# Designing a minibinder against an SRPBCC family protein

The target is an SRPBCC family protein from Cognatishimia.

Target sequence: MKFETIEDLEIPQAAAFEMLSDFSFFERMAMRRGAEVTRRNGDGADGLGSAWDLNVPWRGKTVKMQVDVSRFEKPEALGFQADAPAIEVQLDIELVALSNHKTRLLMKTDISAKTLTGRLLLQSMKLTRGKIEKRMASRISEQSRNLEKRYRETQAA

Starting binder: SQDEDDRERLRRVSRRYRVRIDDDGNVVVFRRNRDGSLREVLRVKKPDREEFKIDFFLAVAGGSLSEEEAEFKVVAFIAVMRAE

Structure prediction before any mutation:
Amino acid sequence: MKFETIEDLEIPQAAAFEMLSDFSFFERMAMRRGAEVTRRNGDGADGLGSAWDLNVPWRGKTVKMQVDVSRFEKPEALGFQADAPAIEVQLDIELVALSNHKTRLLMKTDISAKTLTGRLLLQSMKLTRGKIEKRMASRISEQSRNLEKRYRETQAA
Amino acid sequence: SQDEDDRERLRRVSRRYRVRIDDDGNVVVFRRNRDGSLREVLRVKKPDREEFKIDFFLAVAGGSLSEEEAEFKVVAFIAVMRAE
Repeated sequence: MKFETIEDLEIPQAAAFEMLSDFSFFERMAMRRGAEVTRRNGDGADGLGSAWDLNVPWRGKTVKMQVDVSRFEKPEALGFQADAPAIEVQLDIELVALSNHKTRLLMKTDISAKTLTGRLLLQSMKLTRGKIEKRMASRISEQSRNLEKRYRETQAA
Repeated sequence: SQDEDDRERLRRVSRRYRVRIDDDGNVVVFRRNRDGSLREVLRVKKPDREEFKIDFFLAVAGGSLSEEEAEFKVVAFIAVMRAE
């Protein structure tokens, strides 16, 4: 099941890439939300081959997933693969410079089922696709505005 | 096709269940027995709708549910999404 989202950022392409590939920032965000985050690649270097084990607690249960960087093409493209017991997700981010100060972000999400119950989940999402797309677009727009705000703050220093 | 097979399975699953979202916002799922009677299989008191969707996704993705549990949670998810 595939989704595509496009956002224009008032951020230069190279800066957008650096911010989106700041994996330590995203590790801290995940930990603040209660996730246990463990780097699998030992050295902690950011790039192709970066990988994490996540334990996400929720309502007395724990969801275990593995995240790997699948694409790291500075400054144009990032890819991540998330693997959970019932589903897997491929996330691809492409950055297109529109000017020296503006970048188009293309986000592609591909969700695949690994189990019979995962296939039920995907079918339920297909039935409600329009509402899911609306929520994803809204969330990505919010994160885009936050990213622009963070960038502007770094420029004021 | 696999997609058509999966759609048909969901239709069969959905026919086995009745979902009610009451005036207080409770989500209640019933399964239809072979004799036509209904048995309550899930009740969630006044769930926050965003938390409910996240909890459903994580429960299924985590792979710990029985097939029956996944079925009635899937039916409940569809009902909540459609009610918005």

All structures and effects on binding described here are computed predictions, with no laboratory measurement behind them.

## Around target Trp58 and Lys131

The first candidate pairs L58F with R82Y. Binder Leu58, in the second helix, rests against target Trp58, while Arg82, in the third, hydrogen-bonds through its backbone to target Lys131. Relative to the starting design, the predicted interaction is neither stronger nor weaker, so the start remains the parent, the design on which new swaps are made. Phe58 keeps the tryptophan contact. Tyr82 lies against target Leu127, Thr128 and Lys131 and hydrogen-bonds to the Leu127 backbone, but these added contacts bring no evident net benefit.

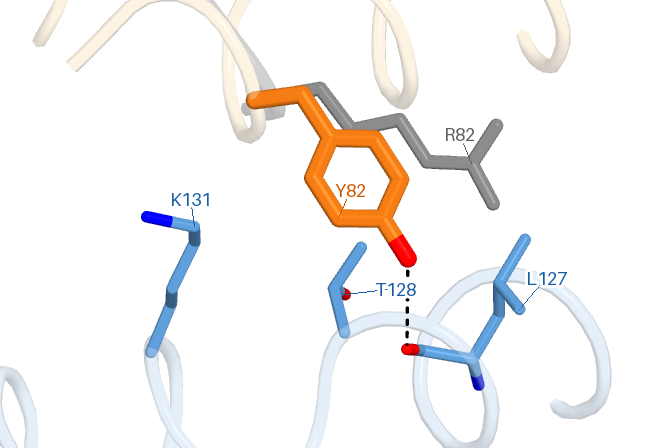
R82Y beside target Leu127, Thr128 and Lys131, with the old side chain in gray, the new one in orange and target residues in blue. Here and below, any dashes link polar atoms that lie close in one sampled model; the text goes by what most predictions agree on, which may be fewer bonds.

Next comes L58M alone, again replacing the leucine that leans on target Trp58. My read of the prediction is a probable gain in affinity, and this candidate becomes the parent. Met58 retains Trp58 and also reaches target Val56 and Val63. A flexible, unbranched side chain likely follows this hydrophobic strand surface better than leucine does. Nearby, binder Ile54 picks up Trp58 as Ala59 lets go.

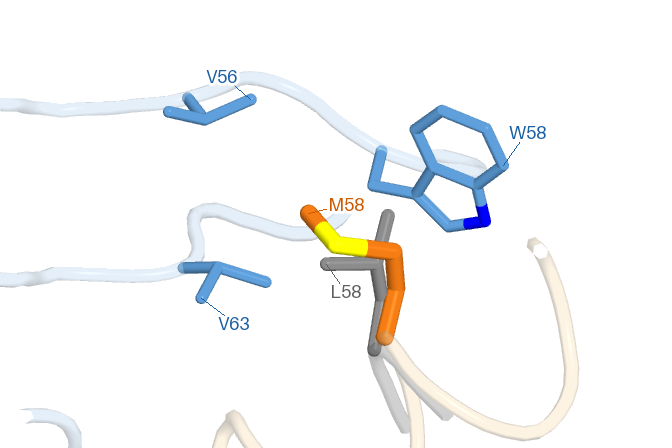
L58M with target Val56, Trp58 and Val63.

M58E, F77A and I78L arrive together. Met58 covers the patch just described; in the binder's third helix, Phe77 touches target Ser124, and Ile78 touches Ser124 and Leu127. Given these swaps, the model expects greatly diminished binding, and the parent stays. The binder cannot be placed reliably, so there are no new contacts to interpret. A carboxylate on a greasy patch and the loss of a large aromatic ring are both plausible causes.

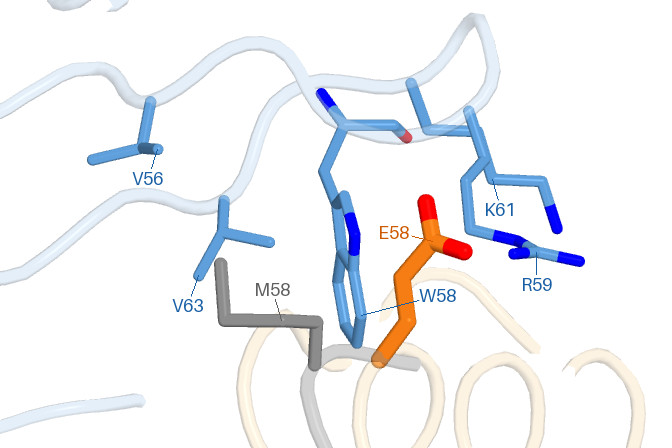
M58E with target Val56, Trp58, Arg59, Lys61 and Val63.

E51D and I54F both fall in the second helix, where Glu51 forms a salt bridge with target Arg59 and Ile54 sits against target Trp58. This variant is predicted to bind more strongly than the parent, and both swaps are carried forward. The shorter Asp51 only grazes Arg59, while Phe54 maintains the contact with Trp58. A broad aromatic face may suit the indole well enough to outweigh the lost salt bridge, though neither swap is tested alone.

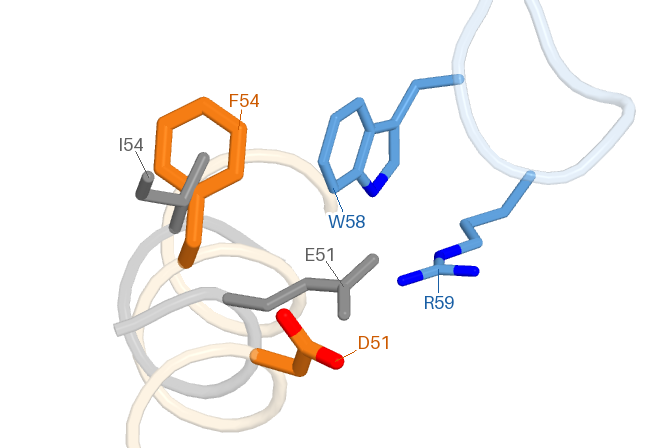
I54F and E51D with target Trp58 and Arg59.

## The first helix and its neighbors

R9L changes a first-helix arginine that lies along target Leu116 and Leu120, close to the like charge of target Arg119. Its computed effect on binding is neutral, and it is not kept. Leu9 touches the same leucines. Arginine's aliphatic stem probably supplies that packing already, and the nearby positive charge seems to cost little.

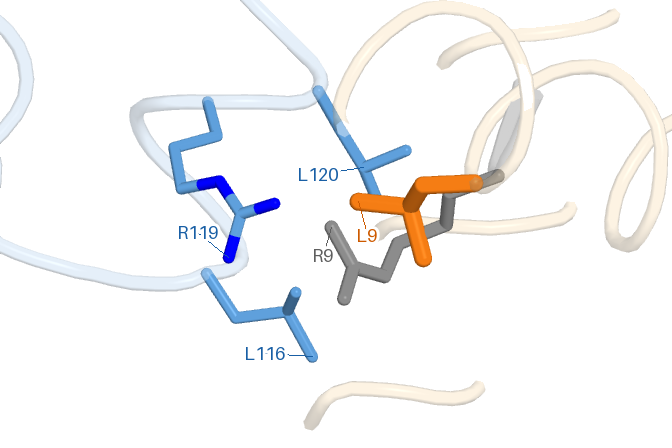
R9L with target Leu116, Arg119 and Leu120.

The next candidate combines D3M, M58P and A70F. Binder Asp3 hydrogen-bonds to target Gln123 and pairs with Lys126, Met58 contacts target Trp58 and Val63, and Ala70 sits against target Thr117. Relative to the parent, the modelled interaction is much weaker, so all are dropped. Again no trustworthy complex emerges. Proline could disrupt the middle of the second helix, phenylalanine could crowd a spot that fits alanine, and methionine cannot form a salt bridge; any of these might be responsible.

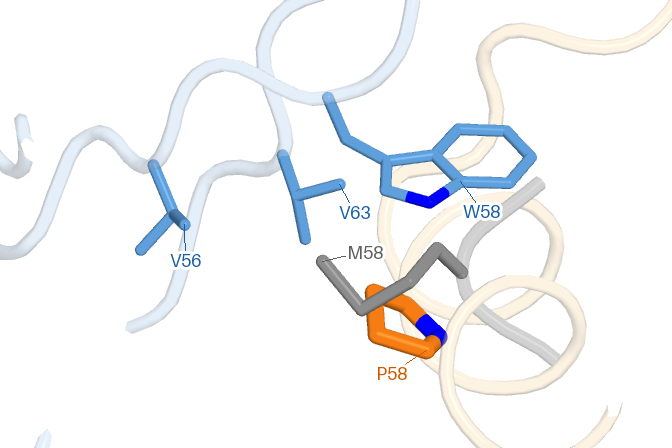
M58P with target Val56, Trp58 and Val63.

R7K, K53L and R82D each replace a positive binder residue. Arg7 brushes target Gln123, Lys53 sits near the similarly charged target Arg135, and Arg82 now only skims target Leu127, Thr128 and Lys131. I read the prediction as probably no real difference, and the parent stands. Lys7 and Asp82 stay marginal, while Leu53 settles against Arg135. Relieving that repulsion looks sensible, but any benefit is either small or offset by the other swaps.

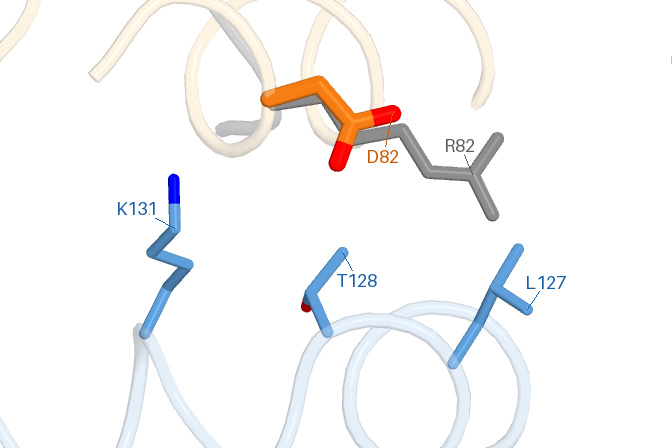
R82D with target Leu127, Thr128 and Lys131.

## Along the second helix

M58V is paired with G62N. Binder Met58 lies on target Trp58 and Val63, and Gly62, a turn farther along, makes only glancing contact with target Val63 and Pro85. With this pair, the model expects sharply diminished binding, and neither is retained. Val58 still touches Trp58 and Val63, and Asn62 adds a hydrogen bond to the backbone of target Lys64, so the contacts alone do not explain the drop. Valine is shorter and a poorer helix former than methionine, and position 62 may have little room for a side chain.

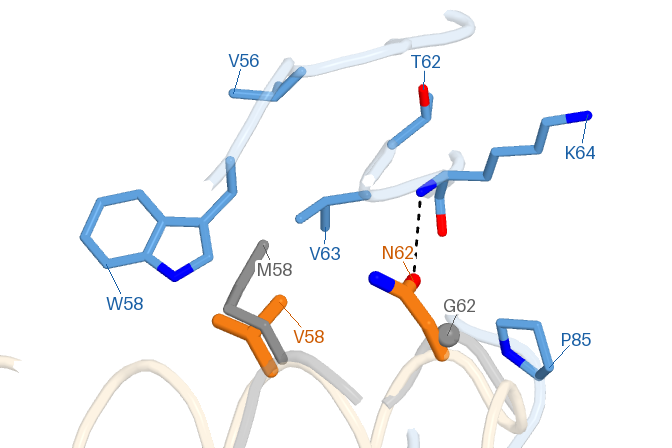
M58V and G62N with target Val56, Trp58, Thr62, Val63, Lys64 and Pro85.

Now take R7T, V60H and V74L. Binder Val60 nestles against target Leu121, whereas Arg7 is only loosely in touch with target Gln123, and Val74 with Leu120 and Ser124. This variant is expected to bind far more weakly than the parent and is set aside. His60 contacts target Thr117 and Leu121, Leu74 engages Leu120 and Ser124, and Thr7 has no lasting partner. Meanwhile, binder Asp3 loses its bonds to Gln123 and Lys126. One reading is that bulkier residues at 60 and 74 shift the binder against the target helix, loosening the first helix's hold.

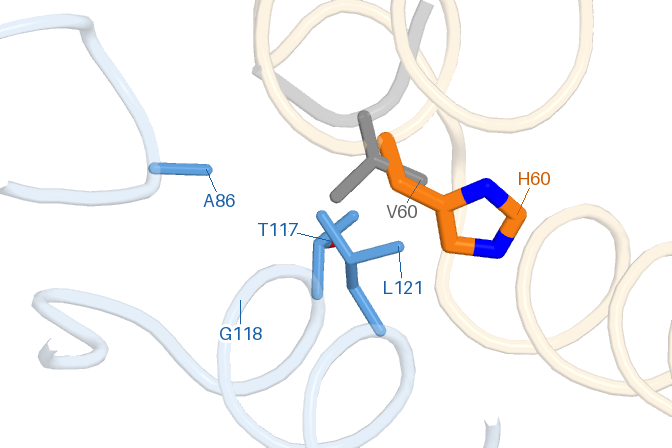
V60H with target Ala86, Thr117, Gly118 and Leu121.

## The binder's C-terminus and the target's helical face

E84Q removes the side-chain charge from the binder's terminal residue, which makes a salt bridge with target Arg135 and a backbone hydrogen bond to Lys131. The predicted effect on binding is neutral, leaving the parent unchanged. Gln84 gives up both interactions and merely brushes Lys131. An ion pair at a chain end is probably exposed and mobile, and so worth little.

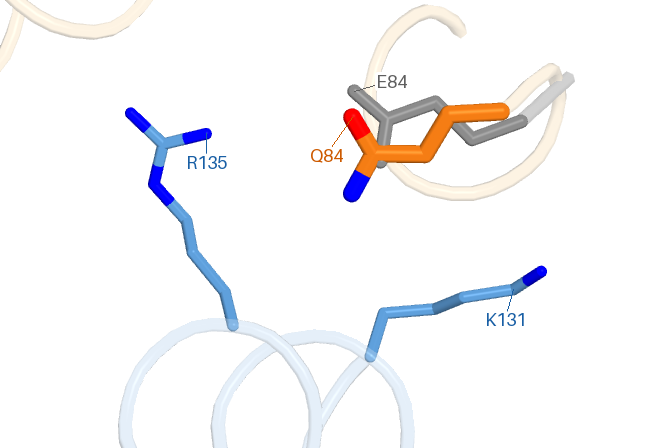
E84Q with target Lys131 and Arg135.

A61Q comes with E84Y. Binder Ala61 rests on target Ile87 and shares a backbone-to-backbone hydrogen bond with Ala86; Glu84 holds Lys131 and Arg135 as before. Compared with the parent, the computed interaction is about equally strong, and the swaps are not adopted. Gln61 spreads over target Val63, Pro85 and Ala86 and hydrogen-bonds to the Ala86 backbone, but leaves Ile87. Tyr84 hardly reaches Lys131. The glutamine seems to trade one set of contacts for a comparable one.

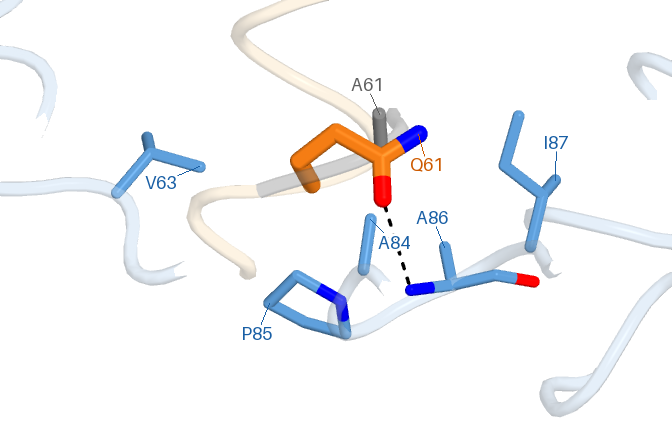
A61Q with target Val63, Ala84, Pro85, Ala86 and Ile87.

D3N, V60E and R82L alter all three binder helices. Asp3 bonds to target Gln123 and Lys126, Val60 meets target Leu121, and Arg82 hovers near target Leu127, Thr128 and Lys131. My reading is a large predicted loss in affinity, so the parent remains. Asn3 and Leu82 find no stable partners. Glu60 hydrogen-bonds to target Thr115, Thr117 and the Gly118 backbone while still touching Leu121. Those bonds may not repay the cost of stripping water from a carboxylate, and the missing Asp3 salt bridge could also matter.

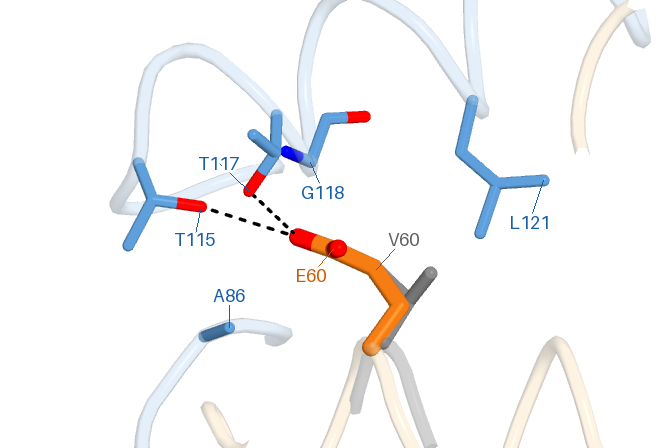
V60E with target Ala86, Thr115, Thr117, Gly118 and Leu121.

## The binder's sheet and helical pair

N33S changes a residue in the binder's second strand that has no persistent contact with the target. The model expects unaltered binding, and the swap is left behind. Ser33 makes no lasting contact either, as one might expect for a small polar exchange away from the interface.

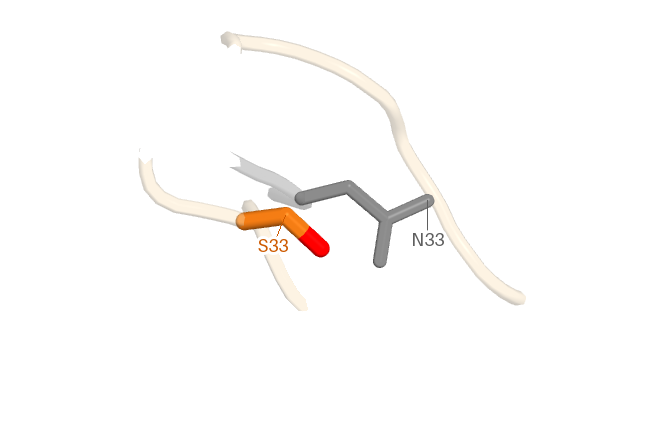
N33S, with no target residue near enough to draw.

K53P, F72Y and V74T come as a set. Binder Lys53 is near the positive charge of target Arg135, Phe72 does not engage the target, and Val74 skims target Leu120 and Ser124. This variant is predicted to bind more strongly and becomes the parent. Pro53 lies against Arg135, Thr74 meets Leu120, and Tyr72 stays off the interface. Elsewhere, binder Phe57 gains target Ile111, Phe77 gains Met125, and Leu10 gains Leu120. Charge relief may help, but K53L offered that too in a candidate with no predicted gain. A subtle reseating of the helices is plausible, though no single swap can take the credit.

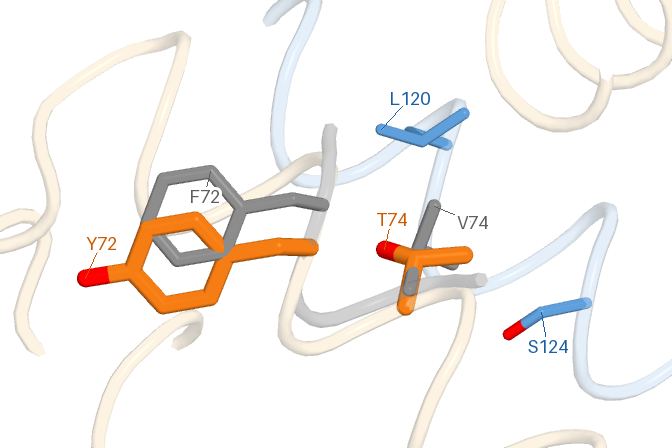
V74T and F72Y with target Leu120 and Ser124.

G62Q is combined with E84Y. Binder Gly62 lightly touches target Val63 and Pro85, while Glu84 bonds to target Lys131 and both pairs with and lies against Arg135. The modelled effect on binding is negative, and the parent is kept. Gln62 only grazes target Lys61, Thr62, Val63 and Pro85, and Tyr84 is similarly loose near Lys131 and Arg135. Since Tyr84 was tolerated earlier, I suspect position 62, although Glu84 may matter more in this parent.

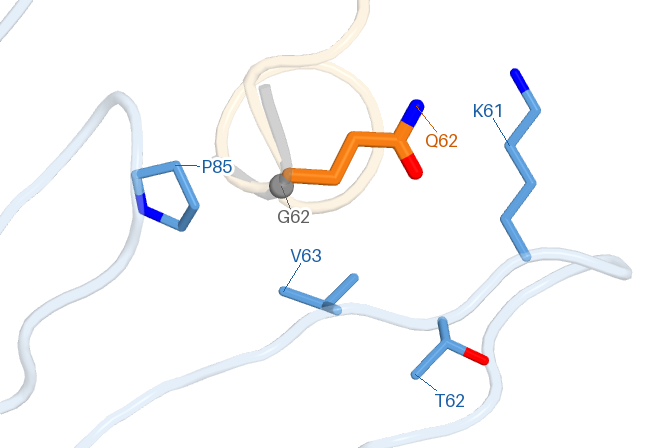
G62Q with target Lys61, Thr62, Val63 and Pro85.

## What the target asks of a binder

The best design carries E51D, K53P, I54F, L58M, F72Y and V74T. It has a confidently modelled interface and is predicted to bind far better than the start.

Final binder: SQDEDDRERLRRVSRRYRVRIDDDGNVVVFRRNRDGSLREVLRVKKPDREDFPFDFFMAVAGGSLSEEEAEYKTVAFIAVMRAE

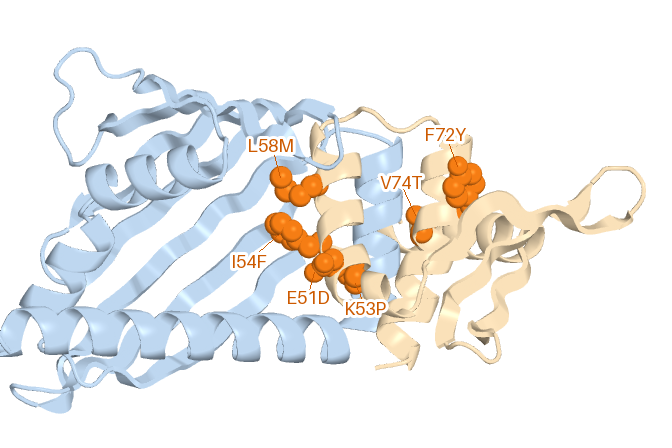
The final complex, with the target in pale blue, the binder in pale orange and side chains that differ from the start as orange spheres.

The predictions favor a largely hydrophobic second helix. Flexible Met58, the only swap to improve predicted binding by itself, covers target Trp58 and Val63, with aromatic Phe54 also on the tryptophan. Binder Phe56, Phe57 and Val60 gather around target Leu121, and Phe57 extends to Ile87, Ile111 and Met125. From the third helix, Phe77 and Met81 supply nonpolar bulk against the target stretch from Ser124 to Arg135.

Acidic binder residues complement the surrounding positive charges: Asp3 with target Lys126, Asp6 with Arg119, and Asp55 with Arg59. Of these, only Asp3 is swapped, and always alongside other changes. The best design also has uncharged Pro53 beside Arg135 and small Thr74 against Leu120. Binder positions 9, 33, 82 and 84 appear more forgiving.

The predictions argue against glutamate, proline or valine at binder position 58, larger polar residues at 60, and replacing Gly62, though each warning comes from combined swaps. Overall, they favor close nonpolar fit, and extra hydrogen bonds alone are no sign of a better design.